Engineer: The target is a DUF4274 domain-containing protein from Pseudomonas: MEEPDLTPLILDVIREHLESATPADWHAYADGSNYSDNQPGLKWLLDQPSLEVATALTIYWNLGAAWYVAFEHVEQVDDAETFEMLRLIETRVQNGFYQGRSIWFDPMQSESARPDDYPDQPVNRPVPPAMLQVVNGTEYYDQELVQSEYDDGLPLHVSQRIHDLFDSL

The starting binder is a nanobody: DVQLQASGGGSVQAGGSLRLSCVASQNISNIYQVGWYRQVPGSQRERVALIVLGYTSYAGSVEGRFTISRDNAKNSIYLQMNNLKPEDSAVYYCRANDGREYWGQGTQVTVSS

In silico complex, binder last:
């Protein structure tokens, strides 16, 4: 039988959360997202000038930037959309578009994706130095707390609203 | 438009495994709702498994035994079926939905006791 497309309903729930969320919630979303499927929410975050630099860097490395150092041009990759997102983030970080600097972040100490994840990858286009910066914020991301209070980067009550949409089928 | 080709069905003894594949004719990475459905002749088609934006849902009768997945680089949707039972016998259809429905042609699964 014909079933409704839940995609726009789920995206609305996610957008409602992100629009009212804190910088820490945005960082949790960026760290906990499934990067194959959550790109609409991540793209929205990347358009926010108030986004923390730490969060933009988290998205950058989780998109697989360490693997993409082998490629100079979009014609060389299978995923042109991710390639273009990586370049956009680089430009925005370099130009100071993202203004939040409260969250501490060191890409080389990340428990998620890191610059050294692909040590055998040839480096035909190194990442700009700004993408390797340590952000000396005073607020520290607590991954253990996020794992207990978030599901896939969303607070548990937001995740429950998404599960409720499946029950309405 | 988008065409889906289902394969991987066949005959297997109860307790066995099968993996169904569904290949799209074009890139469907921006179609976030995909799933597998099954139908026994004379019955309504039932939802077996669904992915929406990375969230999965399973029919209670298959939960813990079946796993839906997708590989956007290969434009493919998969259903891993373990510990198969005779009541799993059906024609299995893959589906993608972006507000319009796209259905595969079906692949027959037959589980003998």
């Amino acid at each position: 039988m014909e079933e409704p497309d839940l995609t726009p309903l789920i995206l609305d729930v996610i957008r409602e959360h992100l629009e009212s969320a804190t910088p820490a919630d945005w960082h949790a979303y960026a760290d906990g997202s499934n990067y194959s499927d959550n790109q609409p929410g991540l793209k929205w975050l990347l358009d926010q000038p108030s986004l923390e630099v730490a969060t933009a860097l988290t998205i950058y490395w989780n998109l697989g930037a360490a693997w993409y150092v082998a490629f100079e041009h979009v014609e060389q990759v299978d995923d042109a959309e991710t390639f273009e997102m990586l370049r956009l983030i680089e430009t925005r970080v370099q130009n100071g578009f993202y203004q939040g600097r409260s969250i501490w972040f060191d890409p080389m100490q990340s428990e998620s994706a890191r610059p050294d994840d692909y040590p055998d990858q040839p480096v035909n286009r190194p990442v700009p130095p700004a993408m390797l910066q340590v952000v000396n914020g005073t607020e520290y991301y607590d991954q253990e707390l996020v794992q207990s209070e978030y599901d896939d980067g969303l607070p548990l009550h937001v995740s429950q609203r998404i599960h409720d949409l499946f029950d309405s089928l | 438009d988008v065409q889906l080709q289902a394969s991987g069905g066949g005959s297997v003894q109860a307790g066995g495994s099968l993996r169904l594949s569904c290949v799209a004719s074009q890139n469907i990475s921006n179609i976030y709702q995909v799933g597998w459905y099954r139908q026994v002749p004379g019955s309504q088609r039932e939802r077996v498994a669904l992915i929406v934006l990375g969230y999965t849902s399973y029919a209670g009768s298959v939960e813990g035994r079946f796993t839906i997945s997708r590989d956007n680089a290969k434009n493919s949707i998969y259903l891993q079926m373990n510990n198969l039972k005779p009541e799993d016998s059906a024609v299995y259809y893959c589906r993608a939905n972006d507000g319009r429905e796209y259905w595969g042609q079906g692949t027959q699964v037959t589980v003998s006791s």

Where does it sit?

Analyst: Its CDR2 loop covers a hydrophobic, helical patch formed by target L6, T7, I10, L11, I162 and F166. CDR1, CDR3 and some framework residues meet the target's acidic N-terminus around E3 and D5. Numbering is sequential along each chain, with no antibody scheme. Every structure and outcome here is a computed view of the interface, not a laboratory measurement.

Engineer: I'm thinking about V52P, G54R and Y55E together for the binder. Worth it?

Analyst: Probably not; binding is predicted to fall sharply. In the starting CDR2, V52 rests on target L6, T7, I10 and F166, Y55 covers target I10, I162 and F166, and G54 grazes target D37. The mutant has no reliable placement. Losing hydrophobic cover is a plausible cause, but the three mutations can't be separated here.

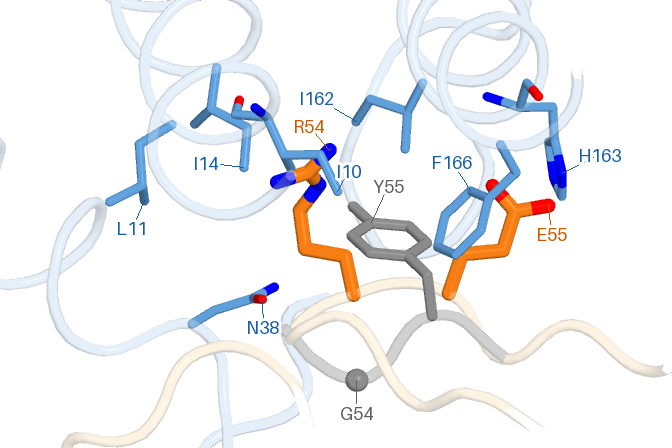
Y55E and G54R overlaid on the earlier pose near target I10, N38, I162 and F166, with old side chains gray, new ones orange and target residues blue. Dashes in these pictures mark polar contacts in a single prediction; the discussion ignores those that don't recur across predictions.

Engineer: Does V52D alone help or hurt?

Analyst: It hurts predicted binding badly. Valine sits amid the hydrophobic patch, and with aspartate no convincing complex emerges. Burying a carboxylate against target L6, I10 and F166 would likely strip away its water with nothing to compensate.

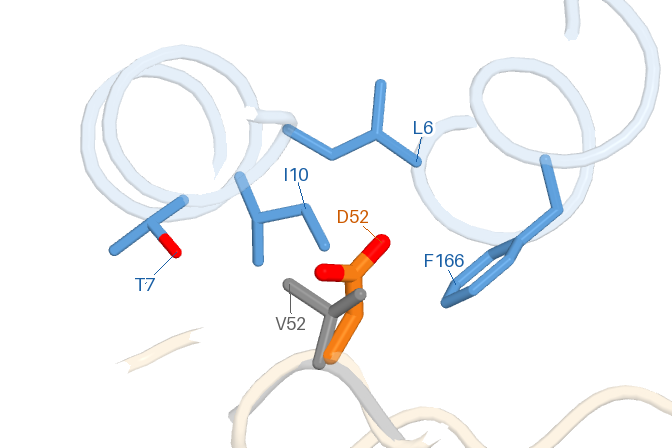
V52D overlaid on the earlier pose, with target L6, T7, I10 and F166.

Engineer: Characterise the binding outcome of L53F.

Analyst: Severely impaired, by prediction. This CDR2 leucine lies against target T7, I10 and L11, whereas the mutant's position is uncertain. Phenylalanine is also hydrophobic, so the trouble may be its larger, rigid ring.

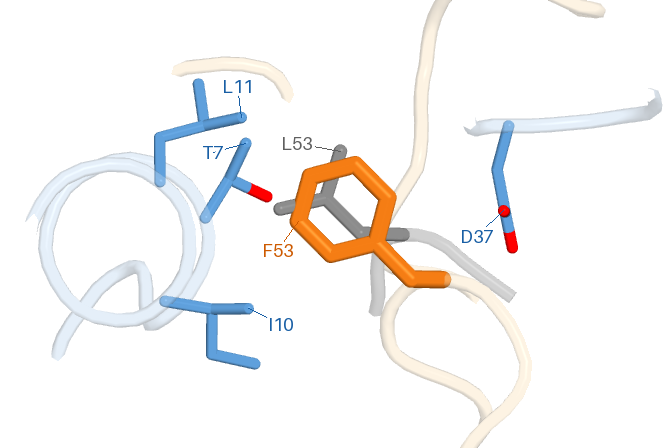
L53F beside target T7, I10, L11 and D37.

Engineer: Would you keep the N97L mutant or drop it?

Analyst: Keep it; predicted binding improves, making this the best design so far. In CDR3, asparagine hydrogen-bonds to the backbone of target E3 and leans on target D5. Leucine keeps only the D5 contact, and binder R95 also loses its bond to that backbone. The contacts don't explain the gain, though leucine may be cheaper to shield from water.

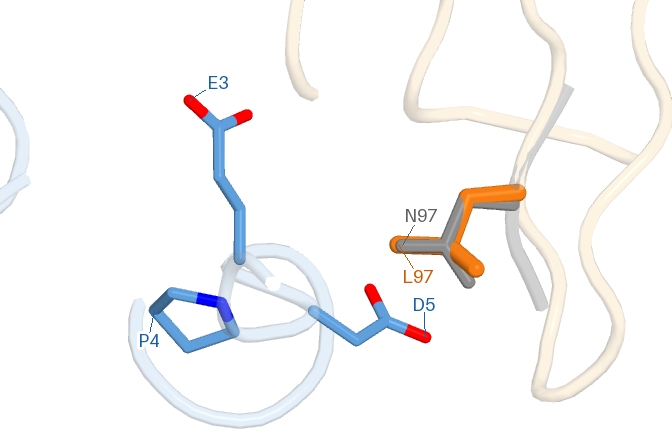
N97L beside target E3, P4 and D5.

Engineer: If Y32K, V52G and G99D were added, would they be worth keeping?

Analyst: No, modelled binding declines steeply. Beforehand, Y32 in CDR1 touches target T7, V52 fills the hydrophobic patch, and the backbone of G99 in CDR3 bonds to target D5. The mutant can't be placed with confidence. Glycine could leave a cavity and aspartate could repel D5, but neither effect is isolated.

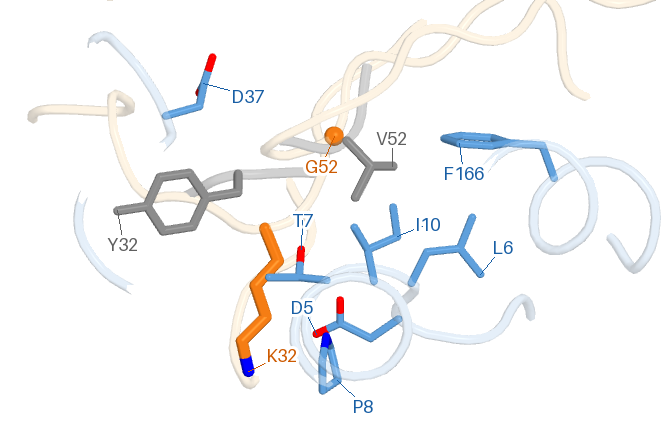
Y32K and V52G overlaid on the earlier pose near target L6, T7, I10 and F166.

Engineer: If we make L50M, do we lose affinity?

Analyst: No, predicted affinity holds. At this CDR2 position, both leucine and methionine reach target F166, suggesting that a similarly sized hydrophobic side chain does the same job. With no clear gain, L50 stays.

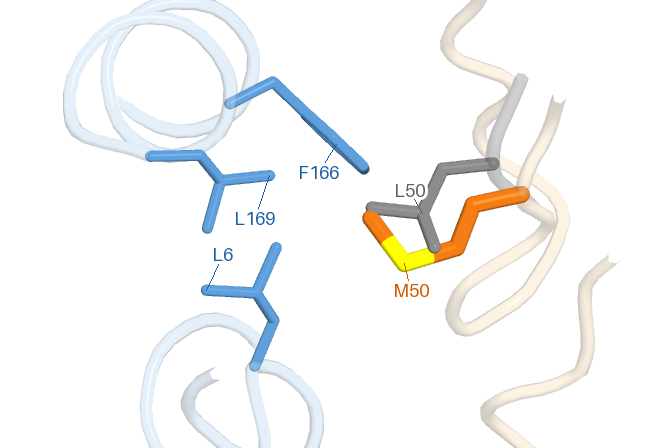
L50M with target L6, F166 and L169.

Engineer: I'm considering L97H. Worth it?

Analyst: Probably not; binding is expected to weaken. Histidine lies against target D5 as leucine does, so the contacts offer no explanation. Since leucine also outperforms asparagine, a nonpolar side chain may suit this spot better. L97 stays.

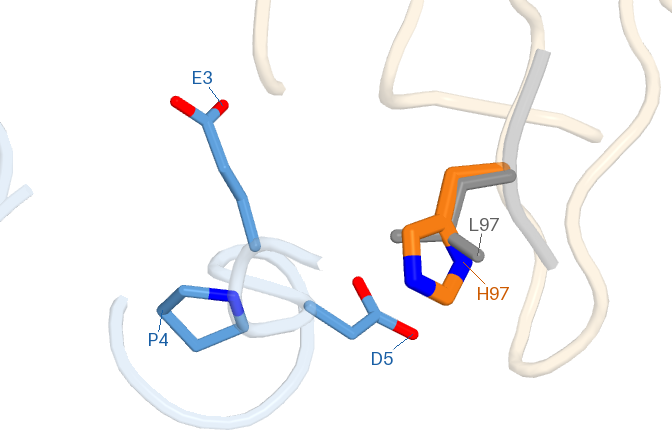
L97H beside target E3, P4 and D5.

Engineer: Does G54H help or hurt?

Analyst: It helps greatly, according to the prediction. Glycine only brushes target D37. Histidine settles against target N34 and D37, hydrogen-bonds to target D37 and D152, and adds a bond from its own backbone to D37. Binder L53 now reaches D37 too. The gain probably comes from placing a hydrogen-bond donor among acidic loop residues beside the hydrophobic patch. G54H joins N97L in the best design so far.

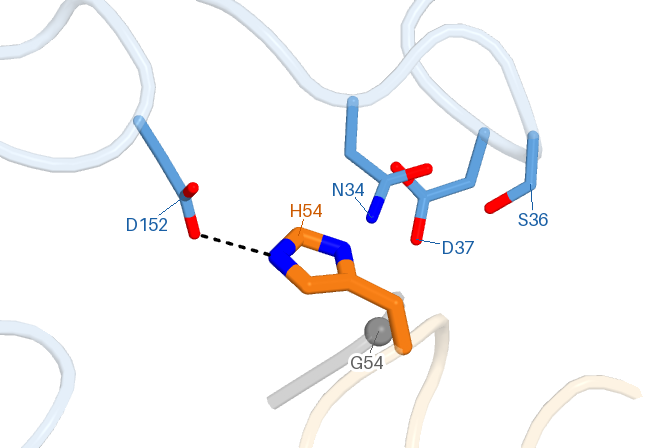
G54H with target N34, S36, D37 and D152.

Engineer: How would you characterise binding with L53Y?

Analyst: Predicted to be greatly impaired. Tyrosine retains leucine's contacts with target T7, I10 and D37, but loses target L11 and meets P40 instead. Taken with phenylalanine's result, this suggests that an aromatic ring fits the helix surface less well than a branched aliphatic chain. L53 stays.

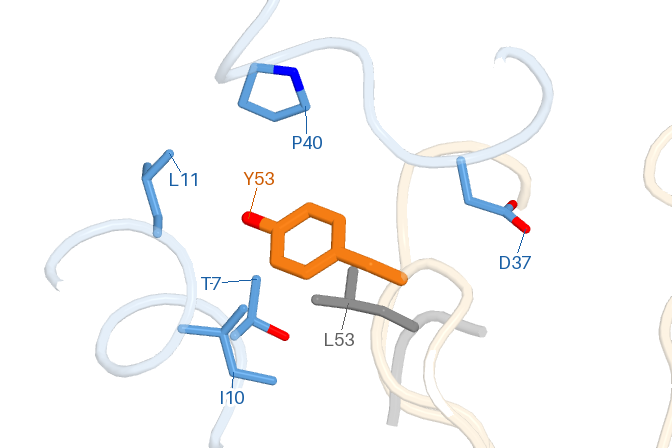
L53Y among target T7, I10, L11, D37 and P40.

Engineer: Would you keep or drop a mutant with N30P, I31E and D98H?

Analyst: Either way; predicted binding hardly shifts. In CDR1, neither N30 nor I31 has a lasting target contact. After mutation, P30 grazes target S36 and the E31 backbone bonds to target T7, while binder Y32 loses its hold on T7. In CDR3, residue 98 only skims target D5 in both forms. Gains and losses may cancel, and the set isn't carried forward.

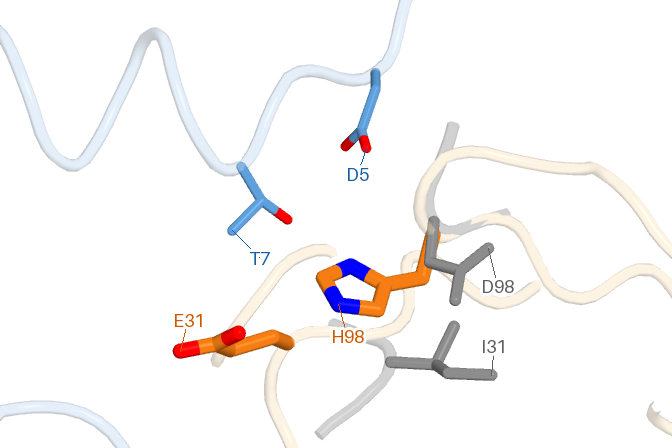
I31E and D98H near target D5 and T7, with the old binder overlaid on the new pose.

Engineer: If V34M were adopted, would it be worth keeping for binding?

Analyst: Not especially; computed binding barely changes. Neither valine nor methionine at this CDR1 position engages the target consistently, which may be why. The best design so far is unchanged.

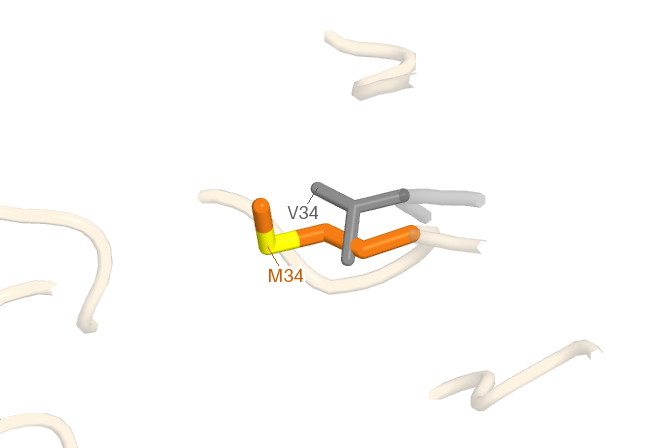
V34M in the binder, with no target residue close enough to draw.

Engineer: If we make V52N, do we lose affinity?

Analyst: Yes, predicted affinity plunges. Valine's fit against target L6, T7, I10 and F166 gives way to an uncertain placement. Asparagine is neutral, so charge alone is unlikely to explain the earlier aspartate result. The position seems to need a nonpolar side chain.

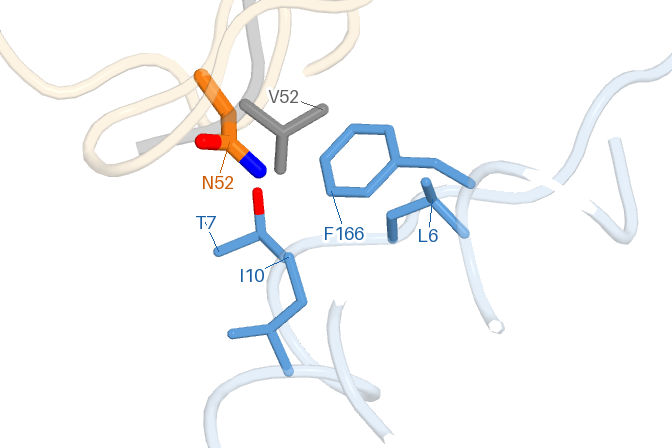
V52N overlaid on the earlier pose, with target L6, T7, I10 and F166.

Engineer: What about N30P, V34M and D98H together? Worth it?

Analyst: Probably, yes. A gain in binding is predicted, and all three enter the best design so far. Unlike N30, P30 rests on target D37. The backbone of binder I31 gains a hydrogen bond to target T7, while binder Y32 lets go of T7. M34 still has no stable target contact, and H98 only skims target D5. Proline may stiffen CDR1 in a useful shape, but no single mutation earns the credit: V34M alone is neutral, as are the other two alongside I31E.

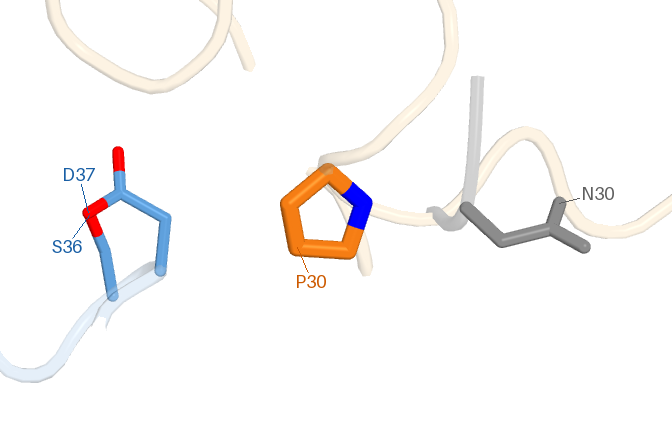
N30P near target S36 and D37, with the old binder overlaid on the new pose.

Engineer: Does Q33E help or hurt?

Analyst: It hurts, with a large predicted loss. This CDR1 glutamine hydrogen-bonds to the backbone of target P4 and L6. Glutamate keeps only the L6 bond and brings a negative charge close to target D5. The shapes are nearly identical, so the missing amide donor and the repulsion are the likely causes.

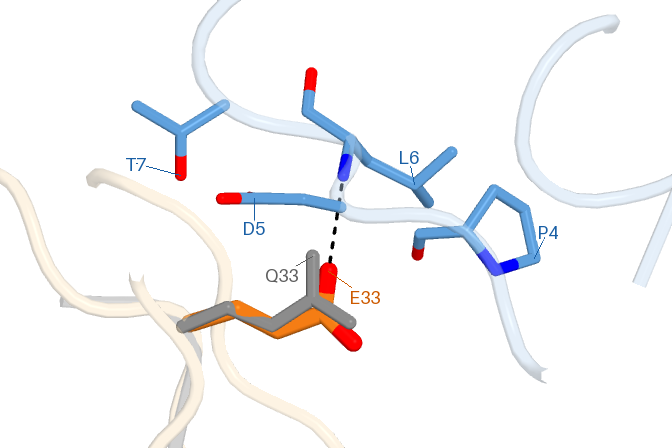
Q33E beside target P4, D5, L6 and T7.

Engineer: Characterise the outcome of L50A.

Analyst: Much weaker predicted binding. Alanine no longer reaches target F166 as leucine does, and framework R47 stops packing against target E3. Since methionine is tolerated, position 50 appears to need enough hydrophobic length to span the gap.

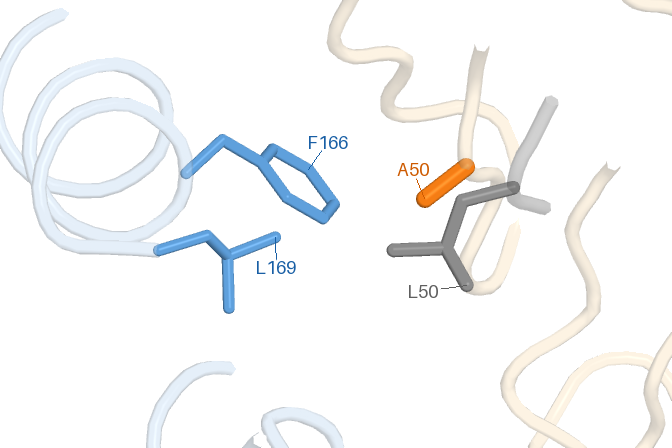
L50A with target F166 and L169.

Engineer: Would you keep or drop the combination of P30E, Y55E and L97N?

Analyst: Drop it; modelled binding suffers heavily. Beforehand, binder P30 meets target D37, Y55 covers target I10, I162, H163 and F166, and L97 touches target D5. The mutant has no dependable pose. One glutamate would face an aspartate, the other a largely hydrophobic surface, and L97N undoes an earlier gain. Any of these could contribute.

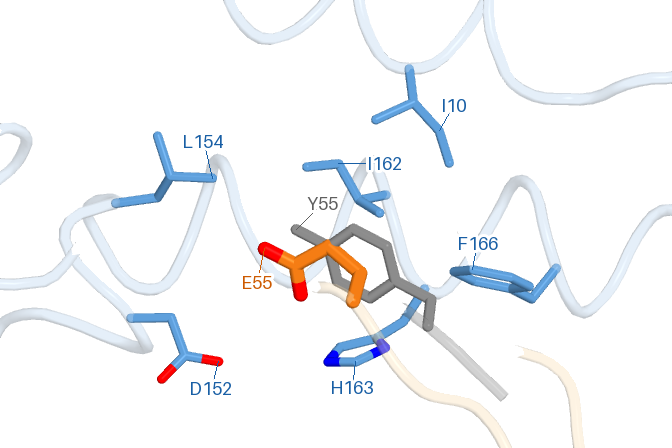
Y55E overlaid on the earlier pose near target I10, I162, H163 and F166.

Engineer: Which design is best overall?

Analyst: The one carrying N30P, V34M, G54H, N97L and D98H. It has a confidently modelled interface and is predicted to bind far better than the start: DVQLQASGGGSVQAGGSLRLSCVASQNISPIYQMGWYRQVPGSQRERVALIVLHYTSYAGSVEGRFTISRDNAKNSIYLQMNNLKPEDSAVYYCRALHGREYWGQGTQVTVSS

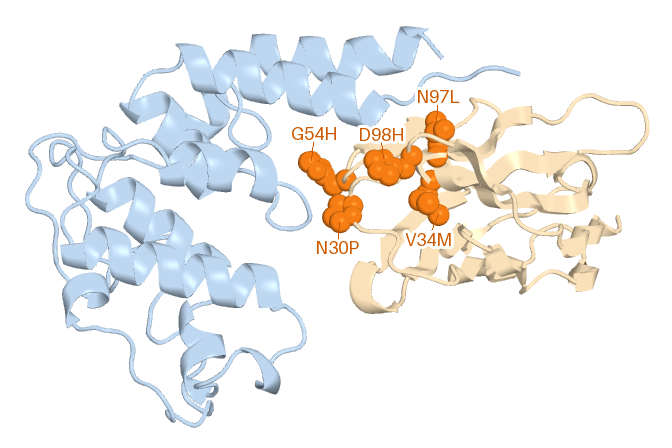
The whole final complex, with the target pale blue, the binder pale orange and side chains that differ from the start as orange spheres.

Engineer: What does this target want from a binder?

Analyst: The predictions favor a closely fitted hydrophobic centre in CDR2. That means a small nonpolar valine at 52, leucine at 53 against target I10 and L11, and leucine or methionine at 50 to reach target F166. Binder Y55 extends this cover, though its contribution is never isolated.

Around that centre, they favor hydrogen-bond donors and positive charges. Binder H54 engages target D37 and D152, and binder Q33 holds the target's N-terminal backbone. Binder R47 and R95 form salt bridges with target E3, and binder Y37 hydrogen-bonds to it, although no mutant tests those three. Leucine is preferred at binder position 97, and P30, M34 and H98 help as a group.

In the binder, the predictions argue against polar residues at 52, aromatic rings at 53, a short side chain at 50, and a negative charge at 33 beside target D5.